# Side-chain replacements in a nanobody against the RQC P-site tRNA stabilizing factor

Target, the RQC P-site tRNA stabilizing factor from Clostridia (possibly one domain of it): MRLDKFLKVSRIIKRRSVANELCDGGRVAVNGRTAKASYKVEVGDNIVVTIGDRVDSFEVLSTVERPGKEAAALMFKKV

Starting nanobody, numbered sequentially along its chain: EVQLVESGGGLVQAGGSLRLSCVASGINIDRNFMAWYRQPPGNERDWVATIFQTQLFYADSVKGRFTVSRDNAKNTLYLQMNSLEPEDTATYYCWDLRRQIWGQGTLVTVSS

The predicted pose of the binder on its target:
């Protein structure tokens, strides 16, 4: 699953276009390295997202394609 | 004003060691996502190492040779570089994710 899609379907980022822009702007890192929107997310990945001054960190728990709202919240754990 | 200033670069023979410093001002680097990048001559800027909270990450090419650390009391990020090779020749940059700022860089030249 692409990084921008993961951020959107997990509901970490509401809009896929915003997730894509954050990745291209260097606001998203995976396992310590900034990652492009096309990065292929894997279970166990450590994702760090920056919006403004806020920095949030997540561990990927699953990459289901079409989660409902409750399933989306279970795709990651905030660390 | 937020600023990152790298130092410690220089000329070193292959097999040698250097320690780079990145002094931060205007921000507190405690627990921050801080990284080292390097730009070899004529090439793009490449990721080297990251420290975030207590986690450490390294590019495969530097694992076992380089160590990233920080001293919160001095608000300083370090890169200890051991067993240097000519391909490690680059300008090394410090970077802070939150503020999206780079230092000016410090040149490391490794001679054979």
């Amino acid at each position: 699953m692409r990084l921008d899609k993961f951020l959107k379907v997990s509901r970490i980022i509401k809009r896929r276009s915003v997730a894509n822009e954050l990745c291209d702007g260097g606001r998203v890192a995976v396992n310590g390295r900034t990652a492009k929107a096309s990065y292929k997310v894997e279970v166990g990945d450590n994702i760090v997202v920056t919006i403004g001054d806020r920095v949030d960190s997540f561990e990927v728990l699953s990459t289901v394609e079409r989660p409902g709202k409750e399933a989306a919240a279970l795709m990651f754990k905030k660390v | 004003e937020v600023q990152l200033v790298e130092s410690g670069g220089g000329l070193v023979q292959a097999g040698g060691s250097l320690r780079l410093s990145c002094v931060a001002s205007g921000i507190n680097i405690d627990r921050n996502f801080m990284a080292w990048y390097r730009q070899p001559p004529g090439n793009e800027r490449d990721w080297v190492a990251t420290i975030f909270q207590t986690q450490l990450f390294y590019a495969d090419s530097v694992k076992g040779r380089f160590t990233v650390s920080r001293d919160n009391a001095k608000n300083t990020l370090y890169l200890q570089m051991n067993s240097l090779e000519p391909e490690d020749t680059a300008t090394y940059y410090c970077w802070d994710l939150r503020r999206q700022i780079w230092g000016q860089g410090t040149l490391v030249t490794v001679s054979s």

All structures and binding effects described here were predicted by computation, and none was measured.

## F52Y

With F52Y in the binder's CDR2, predicted binding was about the same as for the starting design, which remained the incumbent, the best design so far.

Phenylalanine lay against target V48, V55 and S57, and tyrosine covered the same residues. This largely nonpolar patch appeared to accept either aromatic ring, with no evident use for the added hydroxyl.

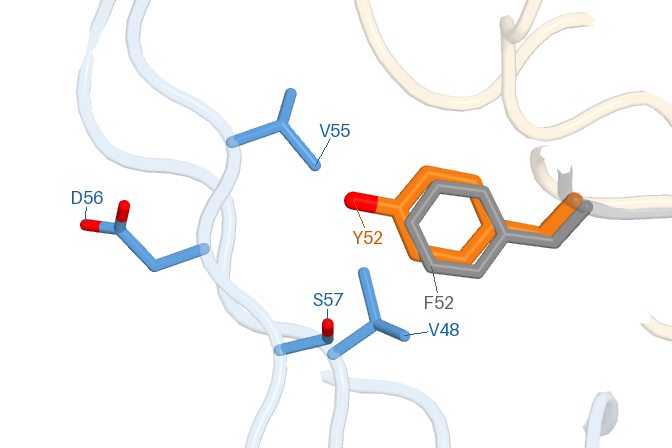
F52Y beside target V48, V55, D56 and S57, with the old side chain gray, the new one orange and target residues blue. Each close-up shows one of several predicted models, with close polar atoms joined by dashes; some don't hold up in repeat predictions, and the text doesn't count them.

## F33P

The candidate with F33P, in CDR1, was a predicted improvement and became the incumbent.

The large phenylalanine had rested on target A29, G32 and V48, whereas the compact proline met target V55. Elsewhere, binder F57 reached target N46, binder R98 formed a salt bridge with target D53, and binder L97 lost touch with target R27. Removing bulk and restricting the backbone may have let the surrounding loops settle more favorably.

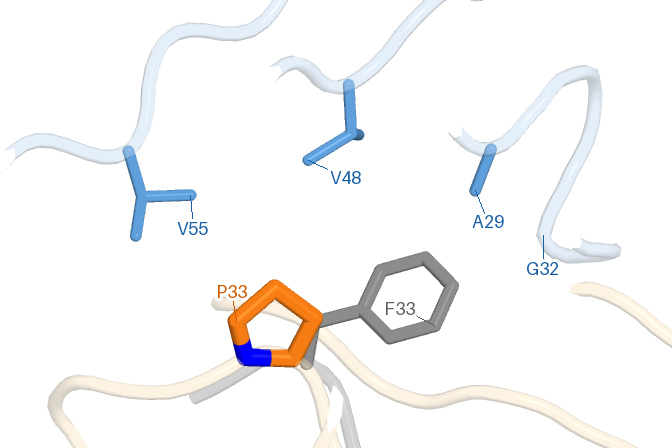
F33P with target A29, G32, V48 and V55.

## T50S

The sequence containing T50S, in CDR2, was predicted to bind more loosely than the incumbent and was set aside.

Both threonine and serine touched target G32 and hydrogen-bonded to its backbone, so the differences lay elsewhere. Binder F52 shifted from target V55 toward A29 and G32, and binder R98 lost its salt bridge. Threonine's extra methyl group may have helped hold the neighboring side chains in position.

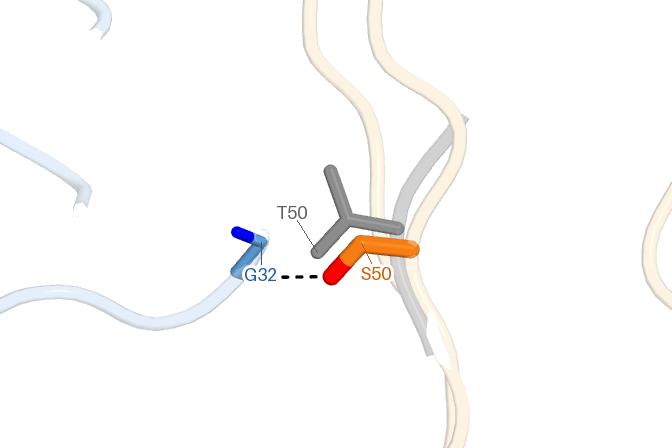
T50S beside target G32.

## R98Q

The computed affinity with R98Q, in CDR3, roughly equaled that of the incumbent, so arginine stayed.

Arginine had lain against target D53 and V55, pairing its charge with D53. Glutamine gave up that salt bridge but hydrogen-bonded to the backbone of target G52 and D53, while touching target T50 and V55. The hydrogen bond from the binder's own backbone to target R27 survived. Neutral polar contacts could apparently stand in for the charge pair.

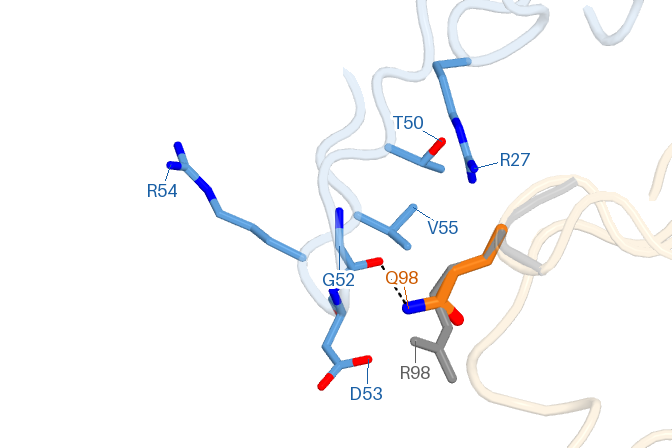
R98Q among target R27, T50, G52, D53, R54 and V55.

## L97M

Carrying L97M in CDR3, the nanobody was predicted to be a far stronger binder, and this candidate took over as the incumbent.

Leucine had been resting only on target T50. Methionine kept that contact and extended across target R27, V28 and A29. Its longer, unbranched and flexible side chain probably followed this surface more closely than the forked leucine could, burying more nonpolar area.

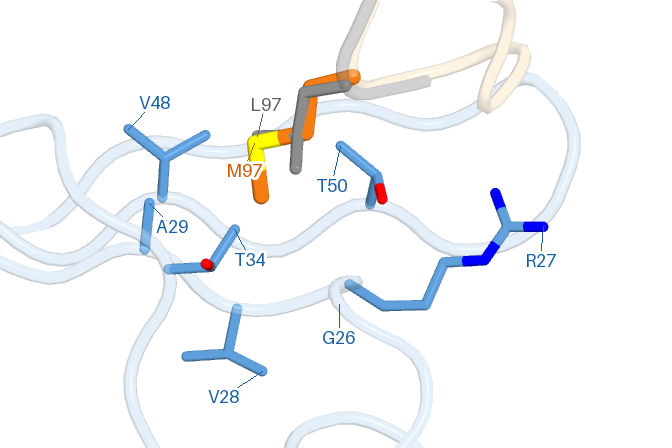
L97M with target G26, R27, V28, A29, T34, V48 and T50.

## T50S in the M97 background

With T50S made in the new incumbent, predicted binding was again weaker, and threonine was retained.

Serine still preserved the contact and hydrogen bond with target G32. Binder F52 again slid toward target A29 and G32, this time leaving both V55 and S57, and binder Q55 lost its hydrogen bond to target S57. A similar displacement in both backgrounds supported the idea that threonine helped position CDR2.

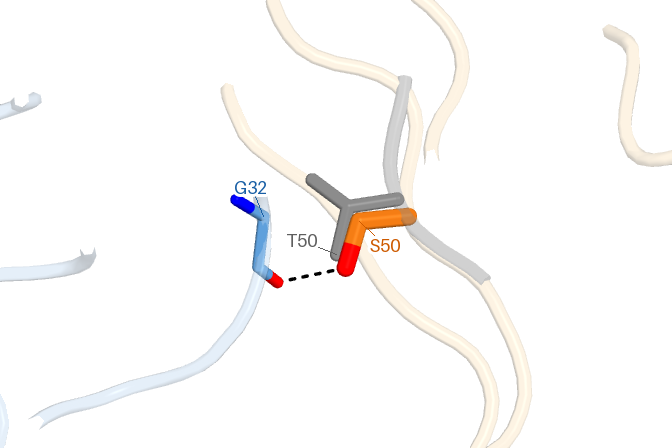
T50S, made in the binder carrying M97, beside target G32.

## W95T

The CDR3 replacement W95T was a large predicted regression from the incumbent and was dropped.

Tryptophan had lain against target T34. With threonine, the complex could not be modelled with confidence, so no new contacts could be read. The broad indole ring may have supplied cover for T34, or support for CDR3 itself, that a small side chain could not provide.

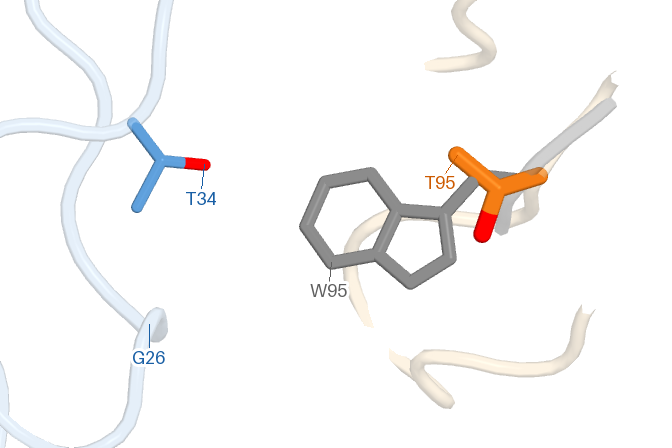
W95T with target G26 and T34.

## Q55R

The sequence containing Q55R, in CDR2, was expected to bind about as tightly as the incumbent and was not carried forward.

Glutamine had hydrogen-bonded to target N46 and S57. Arginine only grazed target N46 and V79, and binder F52 lost its contact with S57. The glutamine's hydrogen bonds therefore seemed to contribute little overall, as can happen when water is an equally good partner.

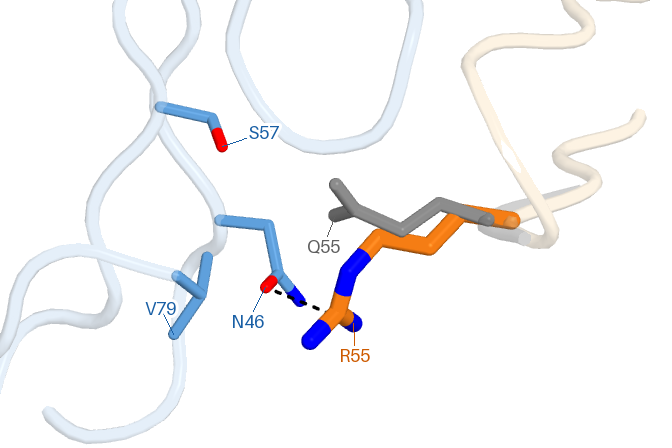
Q55R near target N46, S57 and V79.

## Q55L

The predicted affinity with Q55L, at the same CDR2 position, also matched that of the incumbent, which kept its glutamine.

Leucine's side chain could not form the hydrogen bonds to target N46 and S57, and it merely brushed those residues. That a charged and a nonpolar replacement were both tolerated suggested that this position depended little on polarity.

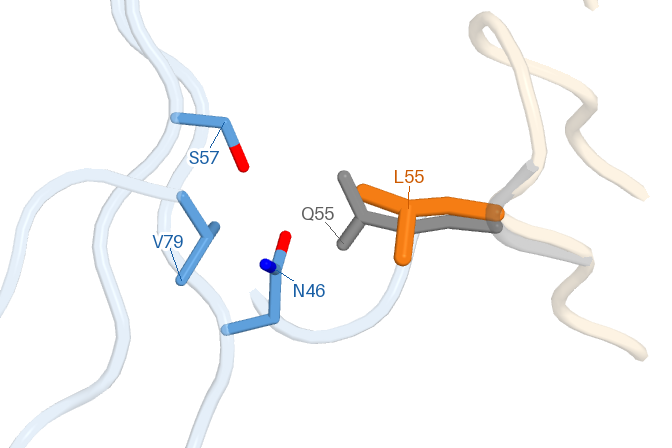
Q55L near target N46, S57 and V79.

## F57L

Carrying F57L in CDR2, the nanobody was predicted to bind far more weakly than the incumbent, and the candidate was rejected.

Phenylalanine had covered target N31, G32 and N46, but the leucine candidate yielded no reliable model of the complex. A flat ring can lie closely over asparagine amides and the exposed backbone of a glycine. Leucine, although also hydrophobic, probably lacked the shape to do so.

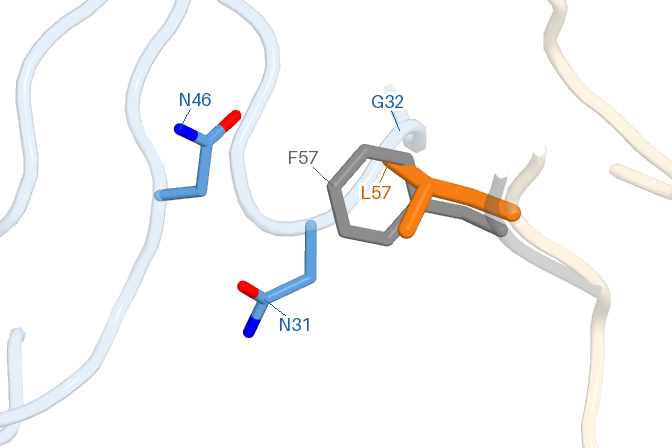
F57L with target N31, G32 and N46.

## Q100Y

With Q100Y in CDR3, computed binding was far weaker than for the incumbent, so glutamine remained.

Glutamine had hydrogen-bonded to the backbone of target G26 while resting on R27. Tyrosine kept only the R27 contact. Binder M97 gained a hydrogen bond from its backbone to R27 but came away from target T50. The bulky ring likely both forfeited a well-placed polar interaction and disturbed the seating of CDR3.

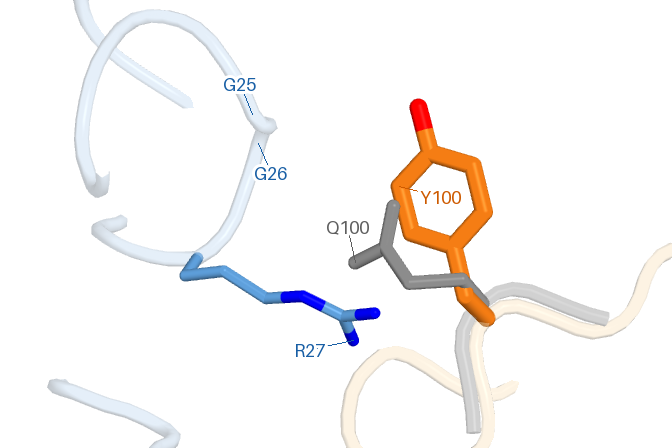
Q100Y beside target G25, G26 and R27.

## F52G

The candidate with F52G, in CDR2, was a predicted step back from the incumbent and was discarded.

Without a side chain, the position lost its hold on target V48, V55 and S57 and made no lasting contact. Binder Q55 also lost its hydrogen bond to S57. Binder M97 now reached target V48, but this apparently did not make up for the missing ring.

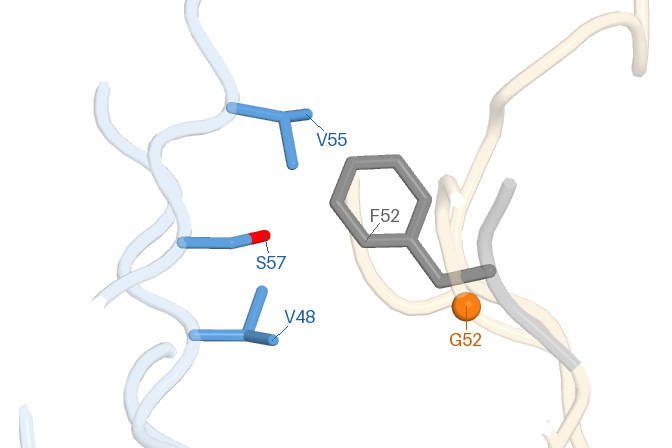
F52G with target V48, V55 and S57.

## F52L

The sequence containing F52L was predicted to bind far more loosely than the incumbent, which kept its phenylalanine.

Of the target residues under this CDR2 ring, leucine retained V48 but lost V55 and S57. The hydrogen bond from binder Q55 to target S57 and the salt bridge from binder R98 to target D53 also disappeared. Taken with the tyrosine and glycine results, this pointed to a preference for an aromatic ring. The contacts did not clearly explain why leucine fared worse than glycine.

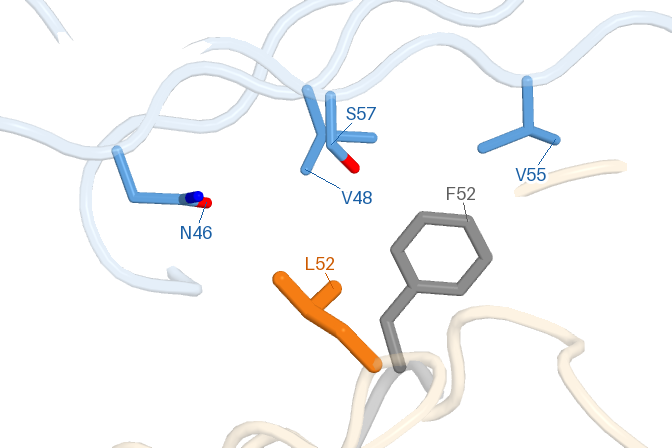
F52L with target N46, V48, V55 and S57.

## Q53R

The predicted affinity conferred by Q53R, in CDR2, exceeded that of the incumbent, and the replacement was adopted.

Glutamine had made only glancing contact with target V79, the last residue of the sequence. Arginine hydrogen-bonded to the backbone of both target V55 and V79. Its greater reach and its guanidinium group, a good donor to backbone carbonyls, plausibly turned a marginal position into an anchor.

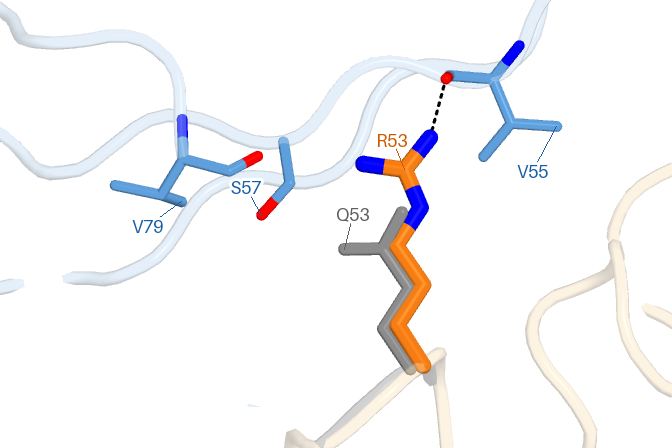
Q53R with target V55, S57 and V79.

## F57Y

Carrying F57Y in CDR2, the nanobody was predicted to bind much like the incumbent, so phenylalanine stayed.

Tyrosine kept the ring against target N31 and G32 and exchanged the packing on target N46 for a hydrogen bond. Meanwhile, binder F52 lost contact with target S57. Set beside the leucine result, this suggested that the aromatic face mattered, while the extra hydrogen bond brought no net benefit.

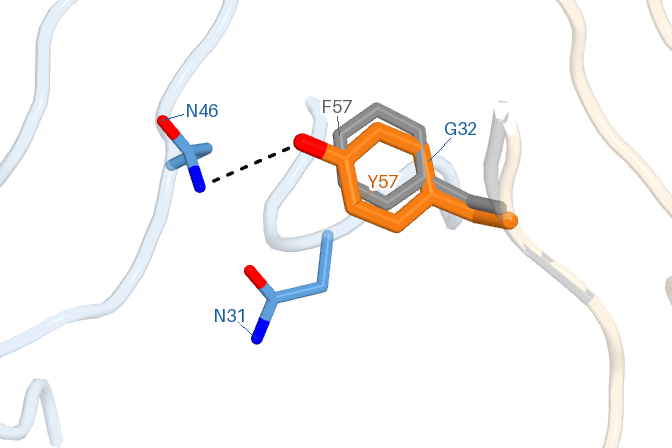
F57Y with target N31, G32 and N46.

## Q55V

With Q55V in CDR2, predicted binding was weaker than for the incumbent, and the replacement was not kept.

Glutamine's hydrogen bond to target S57 vanished, and valine made no persistent contact. Binder F52 also left S57, and binder R53 lost its hydrogen bond to the backbone of target V55. Since arginine and leucine had been tolerated here, losing glutamine's own bond was an unlikely sole cause. Valine, branched close to the backbone, may have unsettled the loop and R53 with it, although the earlier replacements were tested before R53 was present.

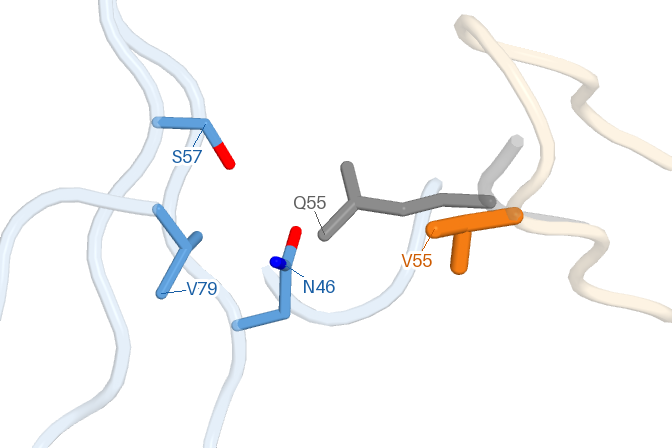
Binder replacement Q55V near target N46, S57 and V79.

## The resulting design

The best design combined F33P, Q53R and L97M. It was predicted to bind far better than the starting nanobody, with a confidently modelled interface.

Final sequence: EVQLVESGGGLVQAGGSLRLSCVASGINIDRNPMAWYRQPPGNERDWVATIFRTQLFYADSVKGRFTVSRDNAKNTLYLQMNSLEPEDTATYYCWDMRRQIWGQGTLVTVSS

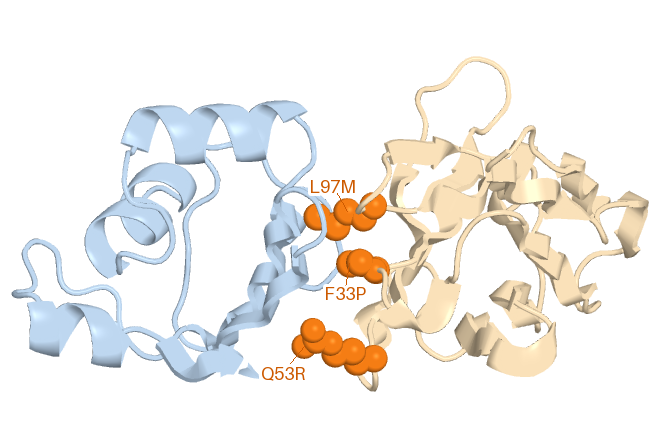
The whole final complex, with the target pale blue, the binder pale orange and the side chains that differ from the start as orange spheres.

## What this target wants from a binder

The predictions favored aromatic rings at binder position 52, over target V48, V55 and S57, and at position 57, over target N31, G32 and N46. Phenylalanine and tyrosine served about equally at each. Binder T50 and the framework residue W47, which was never varied, hydrogen-bonded to the backbone of target G32.

In CDR3, the models favored a large ring at 95 against target T34, a flexible methionine at 97 across target R27, V28, A29 and T50, and glutamine at 100 for the backbone of target G26. They also preferred compact proline at binder position 33 and a long hydrogen-bond donor, arginine, at 53 to reach the backbone of target V55 and V79. Position 98 accepted arginine or glutamine, and position 55 accepted glutamine, arginine or leucine.

The predictions argued most strongly against leucine at 52 or 57, threonine at 95 and tyrosine at 100. They also disfavored glycine at 52, serine at 50 and valine at 55. Overall, they favored side chains shaped to cover the target's surface or reach its backbone, while leaving neighboring binder residues well seated.